Q: The target is a bacterial CinA C-terminal domain-containing protein: MPFCLYSLLTPVIERAEIMFEKTRPLLVLANEIGAHLKSKKETIAVAESSSGGLISAALLSVPGASLYFLGGGVIYTREARRALLGFSENEVSMRAATEEYAALVAETIRDQLGATWGLGETGASGPTGNSYGDPAGHTAMAAAGPENKSAILETGSDNRESNMLRFAEGTLHLLRSLLNS

The starting minibinder is: QDDDDERTLLAYELVVDDDDADELKEELREDLVELIREYYEENGDETTLILEKDIDDDGDIVFYIIIDVPEDAEEYFDERVREIIEEQREARR

Structure prediction before any mutation:
Amino acid sequence: MPFCLYSLLTPVIERAEIMFEKTRPLLVLANEIGAHLKSKKETIAVAESSSGGLISAALLSVPGASLYFLGGGVIYTREARRALLGFSENEVSMRAATEEYAALVAETIRDQLGATWGLGETGASGPTGNSYGDPAGHTAMAAAGPENKSAILETGSDNRESNMLRFAEGTLHLLRSLLNS
Amino acid sequence: QDDDDERTLLAYELVVDDDDADELKEELREDLVELIREYYEENGDETTLILEKDIDDDGDIVFYIIIDVPEDAEEYFDERVREIIEEQREARR
Repeated sequence: MPFCLYSLLTPVIERAEIMFEKTRPLLVLANEIGAHLKSKKETIAVAESSSGGLISAALLSVPGASLYFLGGGVIYTREARRALLGFSENEVSMRAATEEYAALVAETIRDQLGATWGLGETGASGPTGNSYGDPAGHTAMAAAGPENKSAILETGSDNRESNMLRFAEGTLHLLRSLLNS
Repeated sequence: QDDDDERTLLAYELVVDDDDADELKEELREDLVELIREYYEENGDETTLILEKDIDDDGDIVFYIIIDVPEDAEEYFDERVREIIEEQREARR
């Protein structure tokens, strides 16, 4: 199997630049996403955790959000998994803060609300890591829809409030990259 | 004011063997998290690491490592990330 370690590709850098546009605040991302969803007549549902509701708040801040935003929840505890997502015991017992779990919650909230897109976010905002051994500043993010994508984001920081914002920004960046592709 | 606020992106692509993919991903994450955490502790500057897994046009598993770092730390991070990647390549020979 070839292992091409140092042949960096222009497409990877180009995609990274789309994902990491400097100085774009959370609300600017939400306006761009909202405009795209309105123009395509697409809808979105959100299941977030460590971002604390900031993803949903950003998407709702855009005038006309009722055209695309169907609903969301902060799925912070195992009880919320059962009550808000209707998870089976197998799903309730899954390790959170993984791409697999982020994808599952994104798909679940999308299907419950009949949305075009679902977003999932699950991580550890700090100041301590989670019980699974993930450090503070770790989150897994997923978008589920006509295309699916997931990623891990690490901040290296134990600053809870900063991490919550960065998790929300990362999740919206992930979606925007799919919408622009 | 201070040019130290300027950022740059580093991106790396690794084509990986299916048999080793999950283990390699977790080992890379651990080493890269240690790198960015140490940098934050020493400098107070936050970095953002993104790890993605994809399937390329040929059907091979591909990992993307993307790091948003201070522009004046570009060479430091490039050297350290390449060392981490090379250590993993050597471990799999």

A: All structures and outcomes here come from computation, not from measurements of binding.

Q: Should I expect I36D with D54E to boost binding?

A: No, expect a large decline, with no reliable binding pose. Binder Ile36, on the first helix, lies against target Glu154 and Gly156, so aspartate plausibly trades a nonpolar contact for charge repulsion. Binder Asp54 has no consistent contact, though its swap cannot be excluded as a cause.

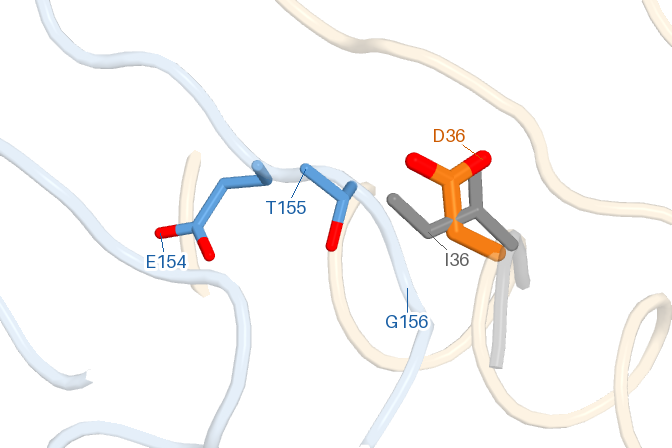
I36D beside target Glu154, Thr155 and Gly156, with the old side chain gray, the new one orange and target residues blue. These views use one predicted model apiece and draw its polar contacts as dashes; the discussion ignores those that don't recur across predictions.

Q: Which way do L9W, L49Y and E52Y shift affinity?

A: Sharply downward; the model finds no convincing complex. In the binder's strands, Leu9 touches target Ala16, Glu17 and Phe20, Leu49 pairs its backbone with target Glu154, and Glu52 forms salt bridges to target Arg15 and Lys149. Three bulky rings may crowd this surface. The starting design remains the parent sequence.

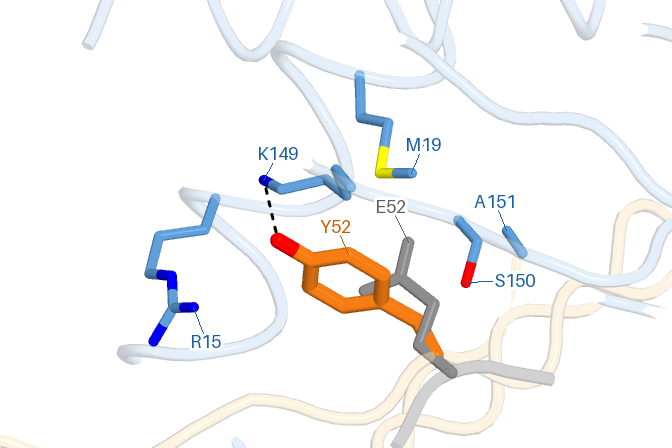
E52Y near target Arg15, Met19 and Lys149.

Q: Is the L9N, Y40F mutant affinity-enhancing, affinity-reducing or neutral?

A: Roughly neutral in the prediction, and it is not kept. Binder Asn9 gives up the leucine's contacts, while Phe40, on the first helix, only grazes target Gly156 where tyrosine rested on target Ser157. Binder Glu46 also lets go of Ser157 as the pose shifts. These contacts seem dispensable here.

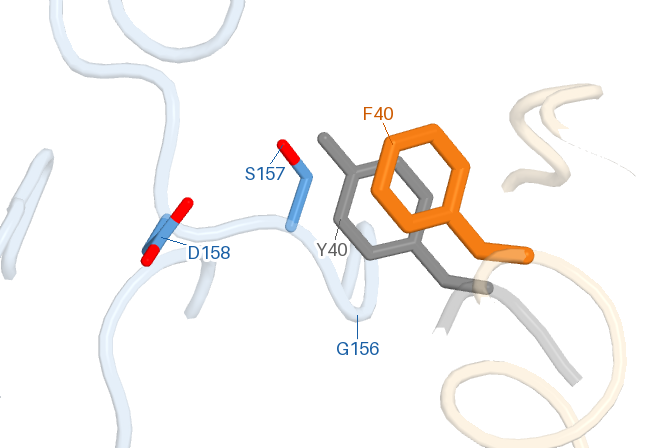
Y40F near target Gly156, Ser157 and Asp158.

Q: In the model, do V15M and R29D tighten or loosen the complex?

A: They loosen it, leaving no dependable pose. Binder Arg29, on the first helix, forms salt bridges with target Asp134 and Glu154, which aspartate would probably repel. Binder Val15 has no regular target contact, but methionine could affect the fold.

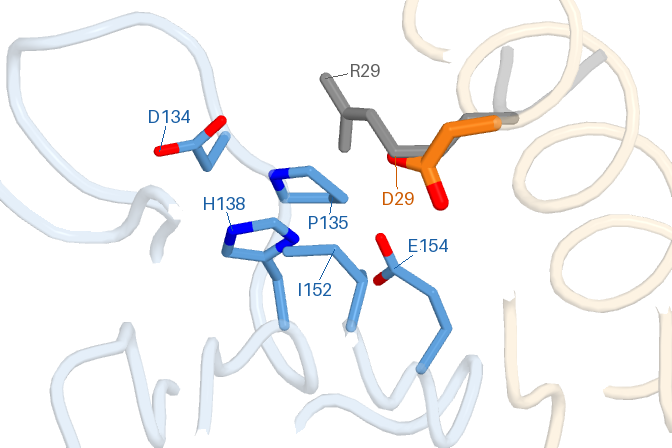
R29D near target Asp134, His138 and Glu154.

Q: Should I expect a boost from V33A with I66T?

A: Yes, a boost is likely, and this mutant becomes the parent sequence. On the binder's first helix, Ala33 keeps valine's contact with target Glu154 but loses Pro135. On its third strand, Thr66 drops isoleucine's contacts with target Ala16 and Phe20. Smaller side chains may let the binder settle differently, since its Arg29 now reaches target Ile152 and its Tyr40 reaches target Gly156.

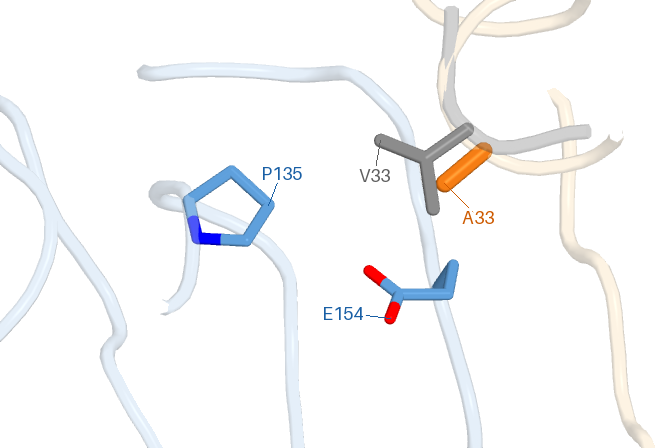
V33A beside target Pro135 and Glu154.

Q: Predict the direction in which I36A and T48V move affinity.

A: Neither direction; affinity is likely about unchanged, so the parent sequence stays. Binder Ala36 only brushes target Thr155 and Gly156, where isoleucine fitted closely. Binder Val48, on the second strand, still meets target Leu153 but lacks threonine's hydroxyl for hydrogen bonding to target Arg166. Binder Thr47 switches its hydrogen bonding from Arg166 to target Thr155, perhaps compensating.

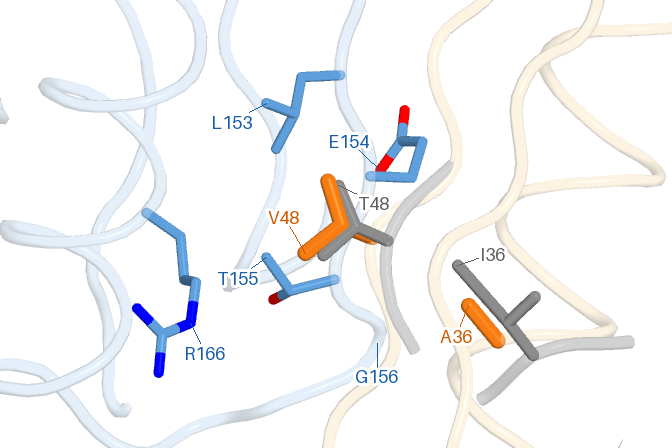
T48V and I36A with target Leu153, Thr155, Gly156 and Arg166.

Q: How would you classify D4P, E23A and I36A together?

A: Predicted to be about neutral, and not carried forward. Binder positions 4 and 23 make no lasting target contact before or after. Binder Ala36 again sheds most of isoleucine's contacts, and binder Thr47 again pairs with target Thr155, while binder Leu49 loses its packing against target Glu154. Gains and losses may cancel.

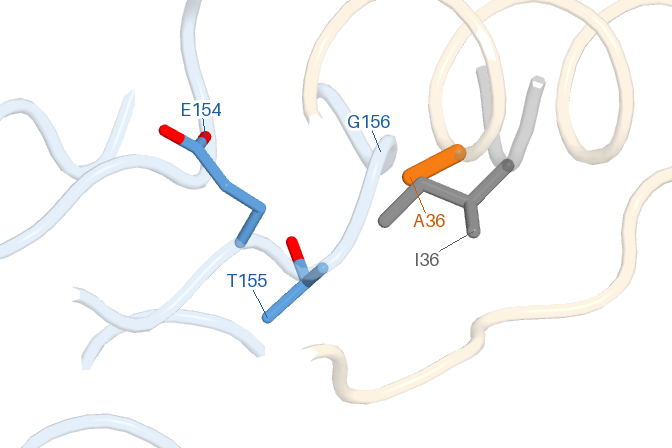
I36A beside target Glu154, Thr155 and Gly156.

Q: Do I50L and L51P tighten or loosen the modelled complex?

A: They loosen it severely, and no credible pose remains. On the binder's second strand, Ile50 rests on target Leu153, and Leu51 hydrogen-bonds backbone to backbone with target Ile152. Proline lacks an amide hydrogen and distorts strands, so it probably breaks this pairing, though Leu50 may contribute.

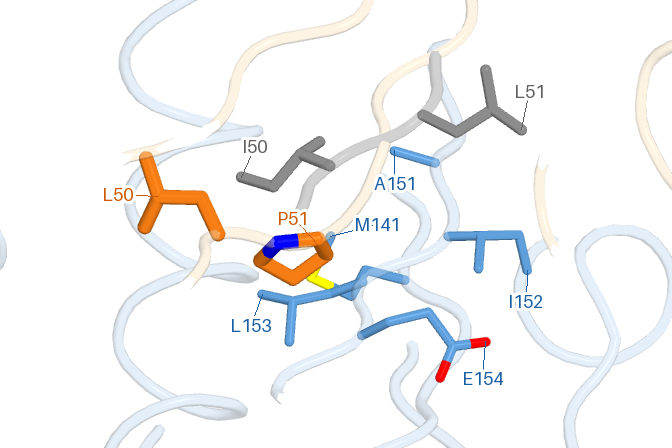
I50L and L51P laid onto the earlier pose, near target Ile152 and Leu153.

Q: Should R29L, L49H and L51E boost binding?

A: No, expect a steep decline, without a trustworthy pose. Binder Arg29 touches target Ile152 and forms a salt bridge with Glu154, which leucine cannot do. Binder Leu49 and Leu51 pair with those same target residues, and histidine and glutamate may suit that strand poorly. The three effects cannot be separated.

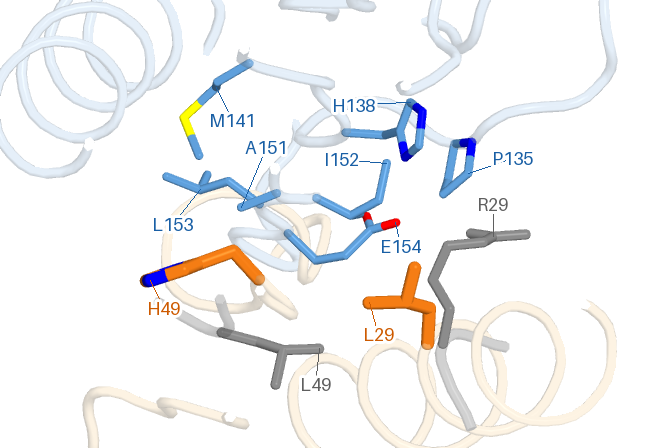
L49H and R29L laid onto the earlier pose, near target Ile152 and Glu154.

Q: Where do I36A, E52H and R82A take affinity?

A: Upward; affinity likely rises, and this is the new parent sequence. Binder His52 keeps glutamate's contact with target Ala151 but loses the salt bridge to target Lys149. With Ala36, binder Thr47 once more bonds to the backbone of target Thr155, and several contacts with target Arg166 go. Binder position 82, on the second helix, stays clear of the target. Both earlier Ala36 mutants were neutral, so the other swaps or the combination may matter.

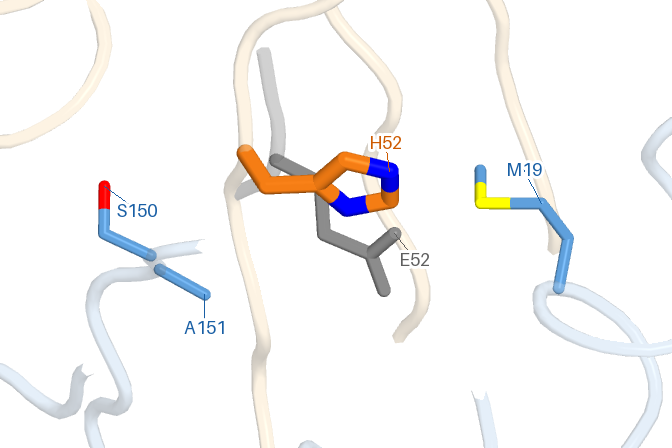
E52H near target Met19, Ser150 and Ala151, with the old binder laid onto the new pose.

Q: Is the E13D, E46K, D54N mutant enhancing, reducing or neutral?

A: Affinity-reducing, by prediction. Binder Glu46, in a loop, hydrogen-bonds to target Ser157 and Ser162 and forms a salt bridge with Arg166; lysine merely skims that like-charged arginine. Binder Asp45 takes over those bonds, suggesting that the site prefers an acid, but binder Thr47 loses its backbone pairing with target Thr155. Binder positions 13 and 54 have little or no contact.

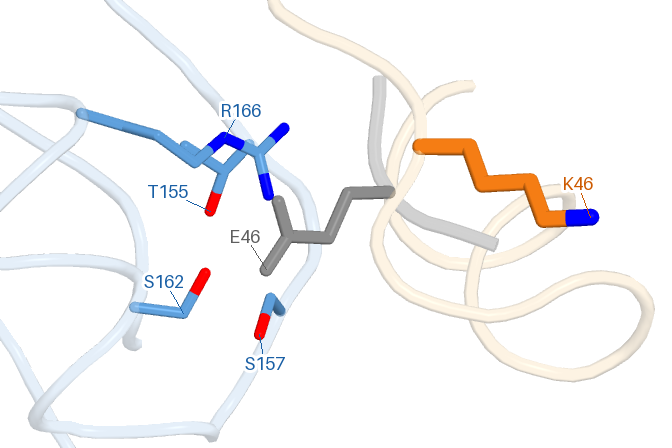
E46K near target Ser157, Ser162 and Arg166.

Q: In the model, do T47V and L51S make the complex tighter or looser?

A: Tighter, and the parent sequence takes both swaps. Binder Val47 keeps the backbone pairing with target Thr155 and replaces a side-chain hydrogen bond with packing, which may suit that threonine's methyl group. Binder Ser51 preserves the backbone bond to target Ile152, so leucine's bulk seems unnecessary. The gain comes despite binder Arg29 losing its salt bridge to target Glu154.

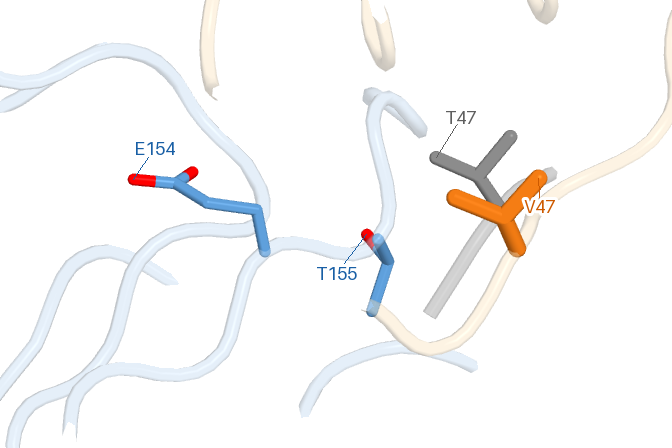
T47V beside target Glu154 and Thr155.

Q: Should I expect I50L with T66I to improve binding?

A: No, expect a large drop. Binder Leu50 meets target Ala151 instead of Leu153, and binder Arg29 slips off target Ile152. Binder Thr66 by now touches target Phe20, and the restored isoleucine does too. Isoleucine's branching near the backbone may fit position 50 better than leucine's shape.

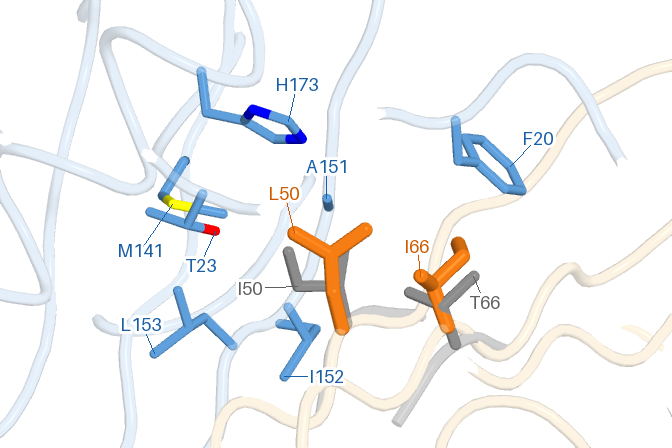
I50L and T66I with target Phe20, Ala151 and Leu153.

Q: Which way does affinity go with A11L, L49I and I50L?

A: Downward; it likely drops. Binder Leu11, on the first strand, gains a contact with target Phe20. However, binder Ile49 keeps only its backbone bond to target Glu154, and Leu50 makes only glancing contacts around target Leu153. Poorer packing along the paired strand is a plausible cause.

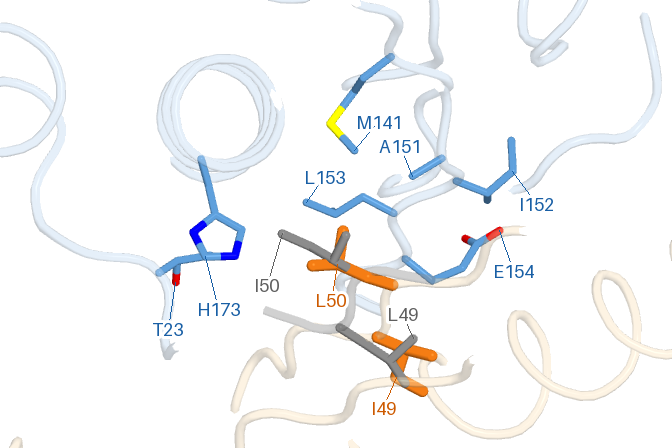
I50L and L49I near target Ile152, Leu153 and Glu154.

Q: Classify the mutant carrying T8V and R89L.

A: Affinity-reducing in the model. Binder Thr8, on the first strand, and Arg89, on the second helix, lose faint contacts with target Lys22 and Leu8 respectively. Binder Arg29 even regains its salt bridge to target Glu154, so the contacts do not explain the decline.

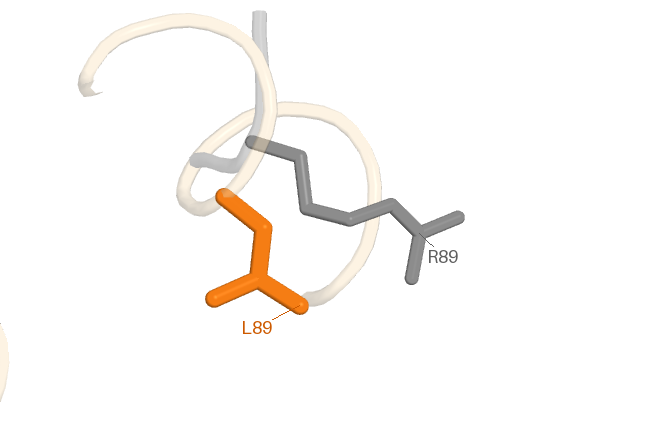
R89L with the old binder laid onto the new pose and no target residue close enough to draw.

Q: Which design comes out best overall?

A: The one carrying V33A, I36A, T47V, L51S, E52H, I66T and R82A, with a confidently modelled interface and far better predicted binding than the start: QDDDDERTLLAYELVVDDDDADELKEELREDLAELAREYYEENGDEVTLISHKDIDDDGDIVFYITIDVPEDAEEYFDERVAEIIEEQREARR

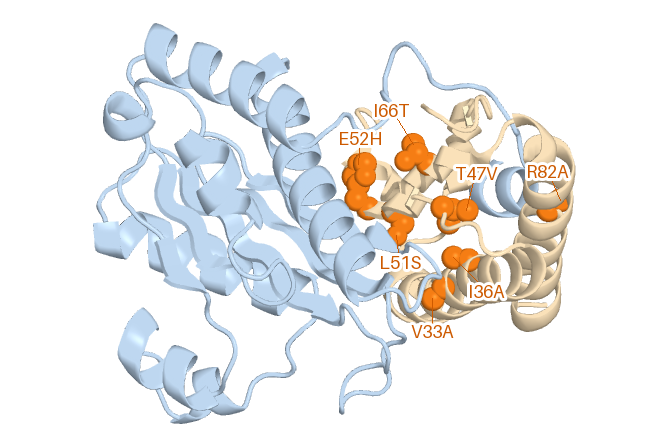
The whole final complex, target pale blue and binder pale orange, with side chains that differ from the start as orange spheres.

Q: What does this target want from a binder?

A: The predictions favor a strand whose backbone, at binder positions 47, 49 and 51, pairs with target Thr155, Glu154 and Ile152. The preferred side chains are nonpolar Val47, Leu49 and Ile50, the last resting on target Leu153, followed by small Ser51 and by His52 against target Lys149 and Ala151.

Around that strand, they favor an acid at binder position 46 for target Ser162 and Arg166, and basic Lys25 and Arg29 for target Glu99 and Asp134. Small binder residues suit positions 33 and 36, while binder Tyr64 and Thr66 cover target Phe20.

They argue against acids at binder positions 29 and 36, lysine at 46, rings at 49, leucine at 50, and proline or glutamate at 51. Every swap came with others, so these preferences are inferences from combinations.